Side-chain replacements in an antibody Fv directed at a DUF2007 protein

A glutamate at the end of a helix, just before a glycine-led loop, was the most distinctive residue of the site on the target, a DUF2007 domain-containing protein from Bacillota. All structures and binding effects described here were predicted, not measured.

Target sequence: MWTVVYIAPNRNVAESLKTVLASEGLLVMLRPIGVPHLGEFGAVEILVPESEVEEAMEILNSSVR

Starting Fv: VH: EVQLVQSGAEVKKPGSSVKVSCKASGGIFSNFAISWVRQAPGQGLEWMGAIIVIYGTTNYAQKFQGRVTITADESTSTAYMELSSLRSEDTAVYYCARFVLTPEEDGYWGQGTLVTVSS VL: NFMLTQPHSVSESPGKTVTISCTRSSGSIRSRLVQWYQQRPGSAPTTVIYEYTKRPSGVPDRFSGSIDSSSNSASLTISGLKTEDEADYYCQSVDGSTKAKVFGGGTKLTVL

Computed backbone of the complex, before any changes:
């Protein structure tokens, strides 16, 4: 089961945070939210498997201050 | 397509330092995580450390802590690995590799740099 | 703080199938992703499997990856063996506590 651990304001931030999580060996999925006509300018959800949520949040918290 | 091109072979004396470069082309360098991996003659792969370029965050294998420094220069799209206090057992091929970024994978490796440490 | 153990060597005839195991010594194989790399003699490694089971573009579908929680291992399976598959193969994962990347010891595949 996939769980949202962060909502990035755009694709660029989402890709940077995916790089952080994936470099730790975590499985990561990005999911754009909402508005199809905004394309890559809309917010993007960052998801991990439910078992990885605590570790992912600790990693993101130390990277995003 | 992403390519990683490394600096040329080096011959070093024990106690000196070596700095190997890894120039990236293609992709967005700031989004790269670059690892350094070495391989002694006839041996397996050994991870040395990595840098997450956009944040400048480094992580070093405990074995190399204090001897290795990994840096990146975004203006030239180049990562560097410097290994100090060289010993004969540091003789190896040194690879830079990008492990993470693209949706499917990012298994691009540099061509390798032979560093020979001899007395 | 854990090891990834691979067989030292495996061999099989062209057209056959081999499976290379990668056993994690402590902690779950499922806790961090496993990648597989192929290294032909004299060349840099290349990725043949990432995220346990996925193939990069350009890697033939005769390469497949799997995991087995009961044996705490990942496996690389190569079907329809070709002579060009003769190479060293490494598994790799991440130690969650140290963040270090951990390689298996490598497996030499001989096709003959």
């Amino acid at each position: 089961m996939w769980t949202v651990v962060y909502i990035a304001p755009n694709r660029n931030v989402a890709e940077s945070l995916k790089t952080v999580l994936a470099s730790e060996g975590l499985l990561v999925m990005l999911r754009p939210i909402g508005v199809p006509h905004l394309g890559e300018f809309g917010a993007v959800e960052i998801l991990v498997p439910e078992s990885e949520v605590e570790e992912a949040m600790e990693i993101l918290n130390s990277s995003v201050r | 397509e992403v390519q990683l091109v490394q600096s040329g072979a080096e011959v070093k004396k024990p106690g000196s330092s070596v700095k190997v470069s890894c120039k990236a082309s293609g992709g967005i360098f700031s989004n790269f995580a670059i690892s350094w991996v070495r391989q002694a003659p006839g041996q397996g792969l050994e991870w040395m450390g990595a840098i997450i370029v956009i944040y400048g965050t480094t992580n070093y294998a405990q074995k190399f802590q204090g001897r290795v420094t990994i840096t990146a220069d975004e203006s030239t799209s180049t990562a560097y690995m410097e290994l100090s206090s060289l010993r004969s057992e540091d003789t190896a091929v040194y690879y830079c590799a990008r492990f993470v970024l693209t949706p499917e994978e990012d298994g691009y490796w540099g061509q390798g740099t032979l560093v020979t440490v001899s007395s | 703080n854990f090891m990834l153990t691979q067989p030292h060597s495996v061999s099989e005839s062209p057209g056959k199938t081999v499976t290379i195991s990668c056993t994690r010594s402590s902690g779950s194989i499922r806790s961090r992703l496993v990648q597989w790399y192929q290294q032909r003699p004299g060349s840099a490694p290349t990725t043949v499997i990432y995220e346990y089971t996925k193939r990069p573009s350009g890697v033939p579908d005769r390469f497949s990856g799997s995991i087995d929680s009961s044996s705490n291992s990942a496996s690389l399976t190569i079907s329809g063996l070709k002579t060009e598959d003769e190479a060293d193969y490494y598994c790799q994962s991440v130690d969650g506590s140290t963040k270090a990347k951990v390689f298996g010891g490598g497996t030499k595949l001989t096709v003959l």

Numbering ran sequentially along each chain. Initially, the light chain surrounded that glutamate, target E24, and the adjoining G25 to L27, while the heavy chain lay along the helix at target S16, T19 and V20. Each step was made from, and compared with, the best design so far, called the parent sequence. Only replacements that ranked higher were carried forward.

The first step combined heavy-chain N31D with light-chain R30F, and predicted affinity decreased. Heavy-chain N31, in CDR-H1, had hydrogen-bonded through its backbone to target T19, whereas light-chain R30 had no lasting contact. The variant could not be placed reliably, and those contacts did not explain why.

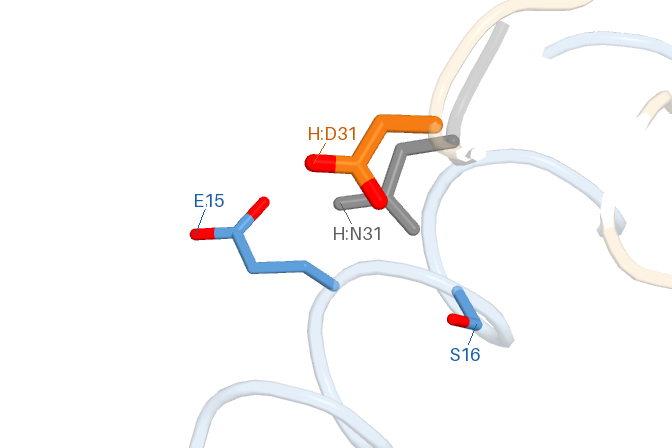
Heavy-chain N31D, with the old side chain gray, the new one orange, and target E15 and S16 blue. Only one of the repeated predictions is pictured each time, with dashes for its possible hydrogen bonds; the text goes by what most predictions agree on, which may be fewer bonds.

Light-chain R32Q, in CDR-L1, ranked lower. The arginine had hydrogen-bonded to the target E24 backbone, rested against G25 and L26, and formed salt bridges with E52 and E55. Glutamine gave no dependable pose, plausibly because a shorter, neutral side chain cannot pair with those charges.

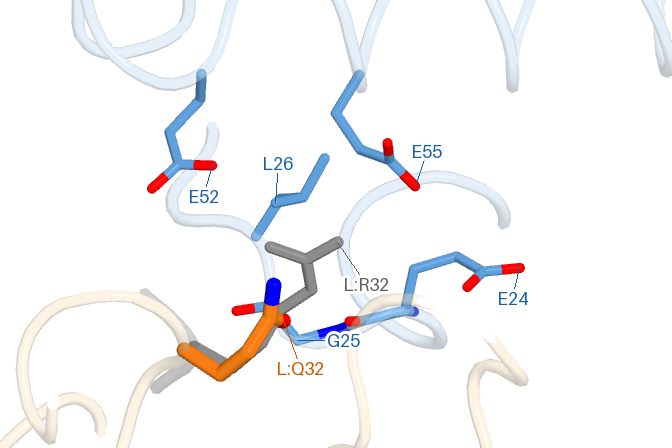
Light-chain R32Q, laid onto the parent pose, with target E24, G25, L26, E52 and E55.

With heavy-chain I52V and V100I and light-chain K99F, predicted binding was weaker. Heavy-chain I52 had contacted target V20, heavy-chain V100 had no consistent partner, and light-chain K99 had formed a salt bridge with target E24. The new placement was uncertain, and either the shortened hydrophobic side chain or the missing charge could have contributed.

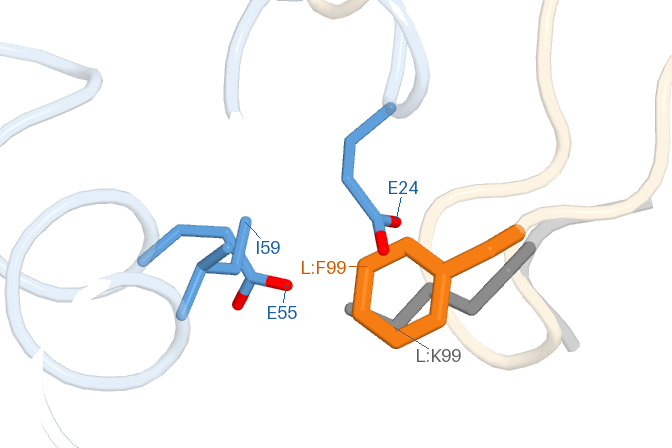
Light-chain K99F, superposed on the parent pose, with target E24, E55 and I59.

Heavy-chain Y55T decreased predicted affinity. This CDR-H2 tyrosine had covered target V20. Threonine, which yielded no well-defined complex, was probably too short to shield that nonpolar part of the helix.

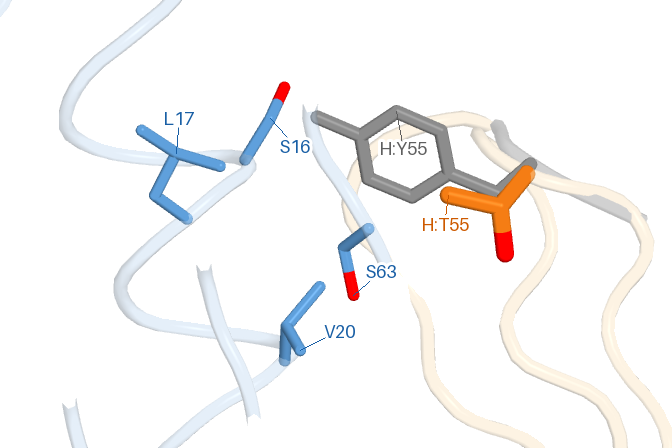
Heavy-chain Y55T, laid onto the parent pose, with target S16, L17, V20 and S63.

Heavy-chain N31W increased predicted affinity and entered the parent sequence. Tryptophan kept the backbone hydrogen bond to target T19, added packing against R11, N12 and E15, and hydrogen-bonded to N12. Its broad ring can lie over the carbon portions of polar side chains, and this apparently extended the interface toward the start of the helix.

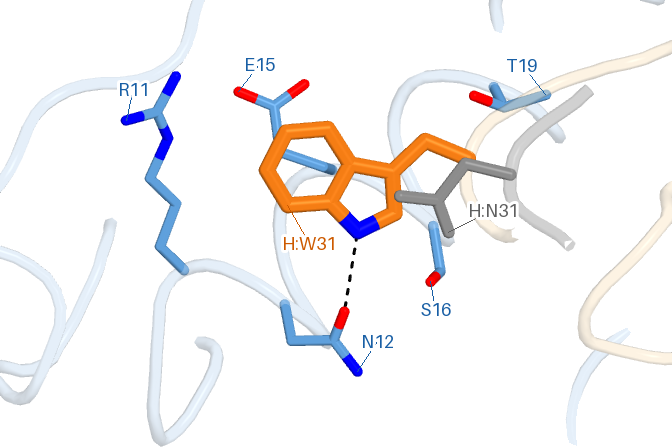
Heavy-chain N31W with target R11, N12, E15, S16 and T19.

Heavy-chain W31N and Y55F, together with light-chain S31L, ranked far lower. The reversion removed the ring that had covered target R11, N12 and E15, a likely cost given the preceding step. Heavy-chain Y55 had lain against target S16, L17 and V20, while light-chain S31 had only grazed L26 and E52. No reliable pose emerged, and the separate effects remained unresolved.

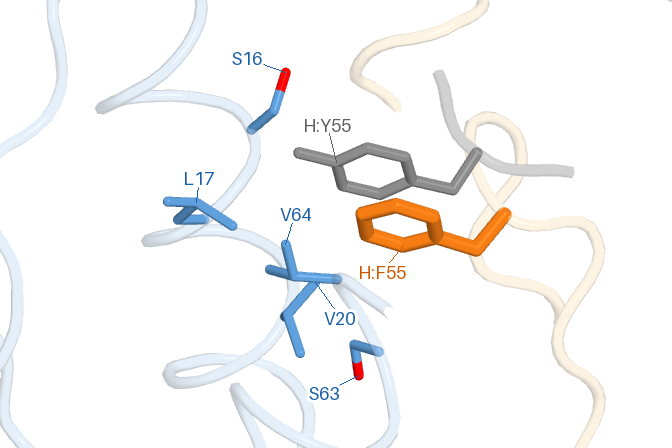
Heavy-chain Y55F with target S16, L17, V20, S63 and V64.

Light-chain K99N, in CDR-L3, made predicted binding much weaker. Lysine had run alongside target E24 and paired with its carboxylate. Asparagine offers neither that reach nor that charge, which probably explained why the variant lacked a convincing placement.

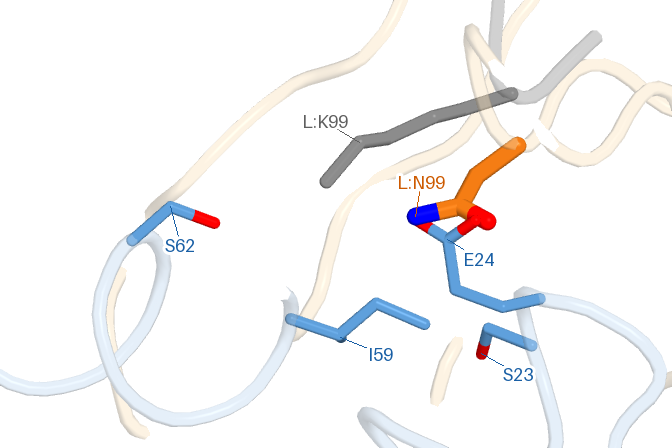
Light-chain K99N, overlaid on the parent pose, with target S23, E24, I59 and S62.

The pairing of heavy-chain I54V with light-chain L33A ranked higher, and both replacements were kept. Valine only brushed target S16, where isoleucine had packed. Alanine preserved the backbone-to-backbone hydrogen bond with target G25 but gave up leucine's packing on G25, L26 and L27. Heavy-chain Y55 also lost contact with target L17. These losses did not explain the gain, although the G25 bond evidently needed no large side chain.

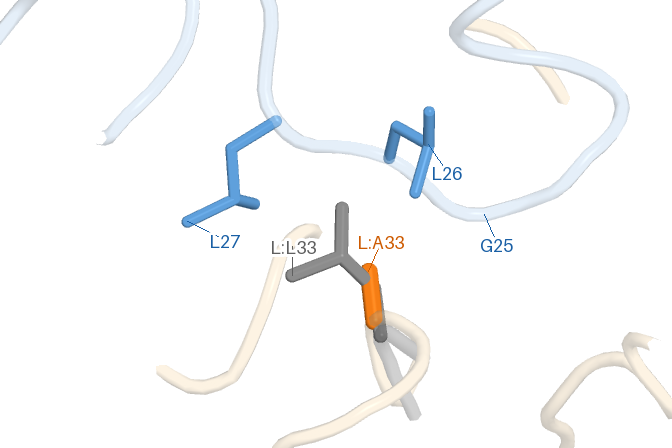
Light-chain L33A with target G25, L26 and L27.

When heavy-chain V54D accompanied light-chain R32Y, predicted affinity decreased sharply. Tyrosine could not reproduce the arginine's salt bridge to target E55, and aspartate put a charge where valine had skimmed target S16. Either might have been responsible, as the variant's orientation was undetermined.

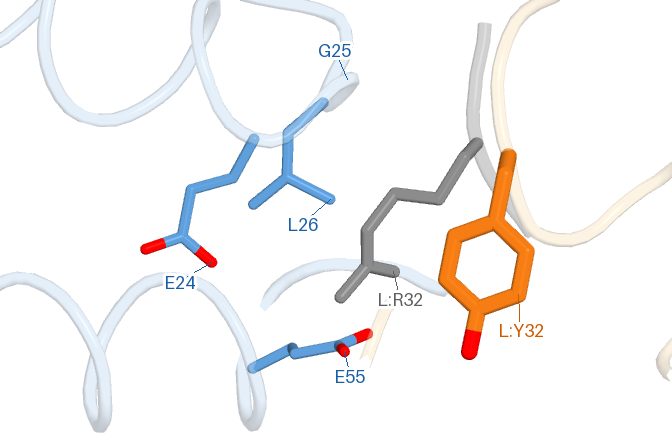
Light-chain R32Y, laid onto the parent pose, with target E24, G25, L26 and E55.

Light-chain V94N and K101S, both in CDR-L3, ranked far lower together. Valine had sat against target E24 and G25, and lysine had hydrogen-bonded to the target S23 backbone. No trustworthy pose was obtained. Added polarity at the first position or lost reach at the second may have disturbed the fit around the helix end.

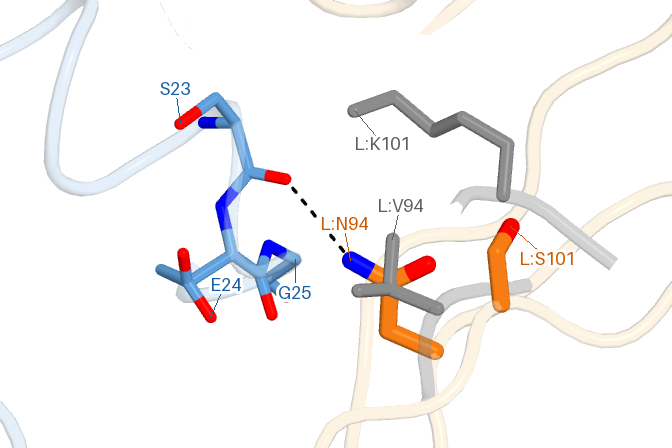
Light-chain V94N and K101S with target S23, E24 and G25.

After light-chain R32T, predicted binding was much weaker. Arginine had spanned the target E24 backbone, G25, L26 and E55, whereas threonine left the complex poorly defined. Like glutamine and tyrosine, it lacks a positive charge, suggesting that this acidic region favored a long, basic side chain.

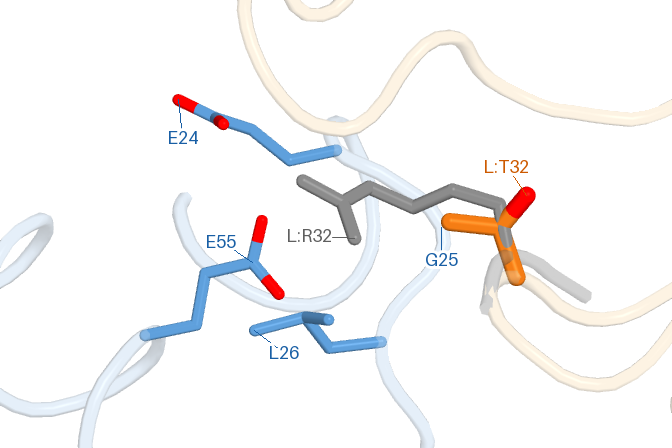
Light-chain R32T, superposed on the parent pose, with target E24, G25, L26 and E55.

Heavy-chain W31M and L101H with light-chain R32Y greatly decreased predicted affinity. This step removed both the tryptophan beside target N12 and the arginine paired with target E55, while heavy-chain L101 had no persistent contact in this parent sequence. The first two losses were the likelier causes, though the variant could not be positioned with confidence.

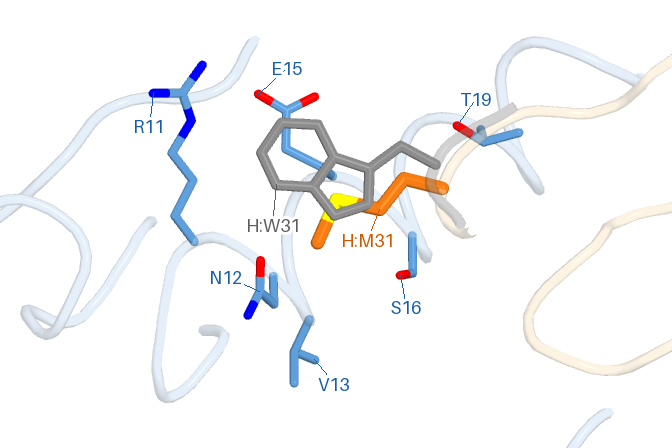
Heavy-chain W31M, overlaid on the parent pose, with target R11, N12, V13, E15, S16 and T19.

Heavy-chain W31S with P103E ranked lower. Serine retained the backbone bond to target T19 and contact with E15, but not the ring's interactions with R11 and N12. Glutamate in CDR-H3 found no stable partner where proline had grazed target K18. Elsewhere in the heavy chain, V100 gained contact with target T19, while Y55 lost target S16 and T102 lost target K18. Reduced coverage of the helix was a plausible cause.

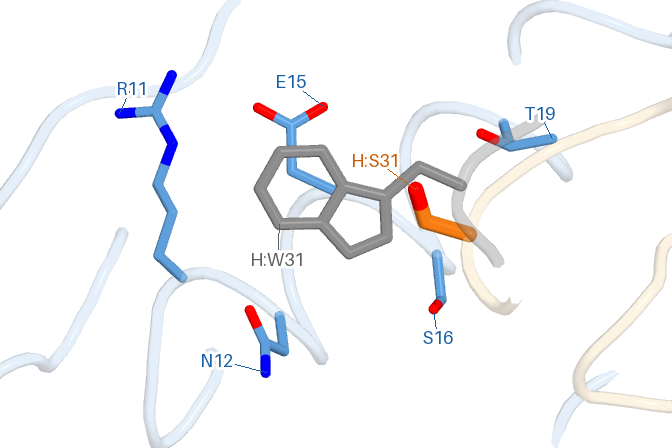
Heavy-chain W31S with target R11, N12, E15, S16 and T19.

With heavy-chain V54W and P103A and light-chain Y52R, predicted binding was stronger, and all three joined the parent sequence. Tryptophan pressed against target N12 and S16, where valine had scarcely reached S16, and heavy-chain Y55 regained target L17. Heavy-chain positions 102 and 103 lost contact with target K18, and the CDR-L2 arginine only skimmed target L27, against which tyrosine had packed. The added aromatic surface offered the readiest explanation, but no variant isolated it.

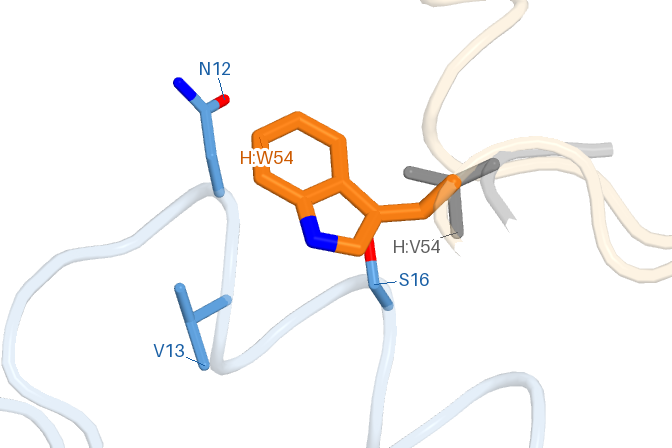
Heavy-chain V54W with target N12, V13 and S16.

Heavy-chain I52F plus light-chain K101Y ranked far lower. Phenylalanine met target S23 instead of V20, and heavy-chain Y55 also lost V20. The light-chain tyrosine still hydrogen-bonded to the target S23 backbone, as lysine had. Uncovering V20 may therefore have been costly, although the lost positive charge could also have mattered.

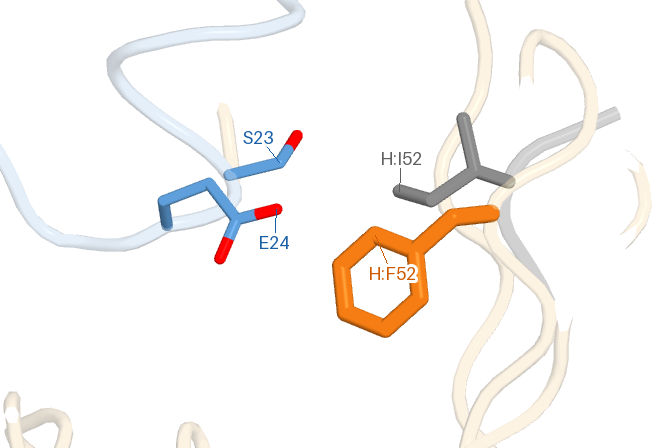
Heavy-chain I52F, with the old binder laid onto the new pose, beside target S23 and E24.

Heavy-chain L101H and D106Y left predicted affinity essentially unchanged and were not retained. Histidine contacted target K18, T19 and A22, where leucine had met only A22. Tyrosine lightly touched A22, where aspartate had made no regular contact. Wider CDR-H3 contact thus brought no evident net benefit.

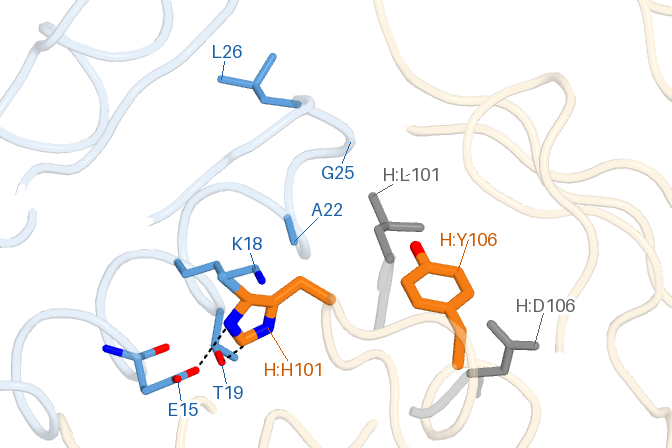
Heavy-chain L101H and D106Y with target E15, K18, T19, A22, G25 and L26.

Heavy-chain I52M made predicted binding much weaker. Isoleucine had fitted against target V20, and methionine produced no secure pose. Alongside the variants containing valine or phenylalanine here, this suggested that isoleucine's size and branched shape mattered beyond hydrophobicity alone.

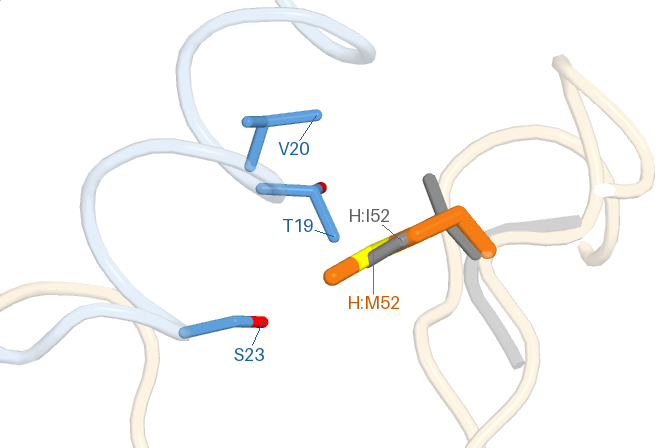
Heavy-chain I52M with target T19, V20 and S23.

The best design carried heavy-chain N31W, I54W and P103A and light-chain L33A and Y52R relative to the start. It ranked far higher than the starting Fv, and its interface was predicted with moderate confidence.

Best design: VH: EVQLVQSGAEVKKPGSSVKVSCKASGGIFSWFAISWVRQAPGQGLEWMGAIIVWYGTTNYAQKFQGRVTITADESTSTAYMELSSLRSEDTAVYYCARFVLTAEEDGYWGQGTLVTVSS VL: NFMLTQPHSVSESPGKTVTISCTRSSGSIRSRAVQWYQQRPGSAPTTVIYERTKRPSGVPDRFSGSIDSSSNSASLTISGLKTEDEADYYCQSVDGSTKAKVFGGGTKLTVL

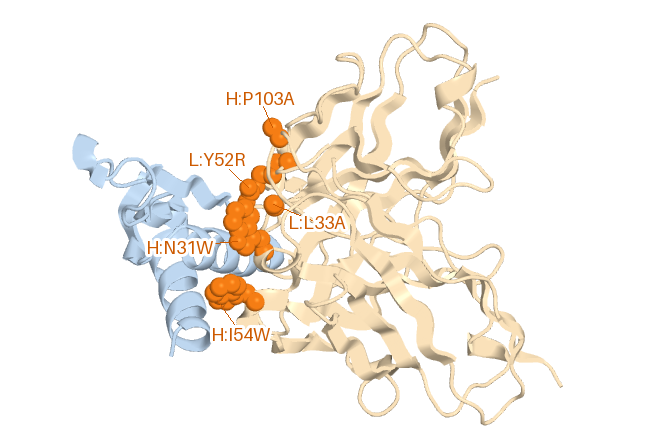
The whole final complex, with the target pale blue, the binder pale orange, and side chains differing from the start as orange spheres.

Overall, the predictions favored long, basic light-chain side chains around the acidic helix end: R32 reaching target E55 and the E24 backbone, and K99 pairing with the E24 carboxylate. Light-chain V94 against target E24 and K101 at the S23 backbone were supported only by combined replacements. Light-chain A33 sufficed for the backbone bond to target G25, while light-chain E51 lay against target L27.

Along the helix, the predictions favored large aromatics and closely fitted nonpolar residues in the heavy chain: W31 over target R11, N12 and E15, I52 and Y55 around target V20 and, less certainly, W54 beside target N12 and S16. The changes to avoid were neutralizing light-chain R32 or K99, shrinking heavy-chain W31 or Y55, and reshaping heavy-chain I52.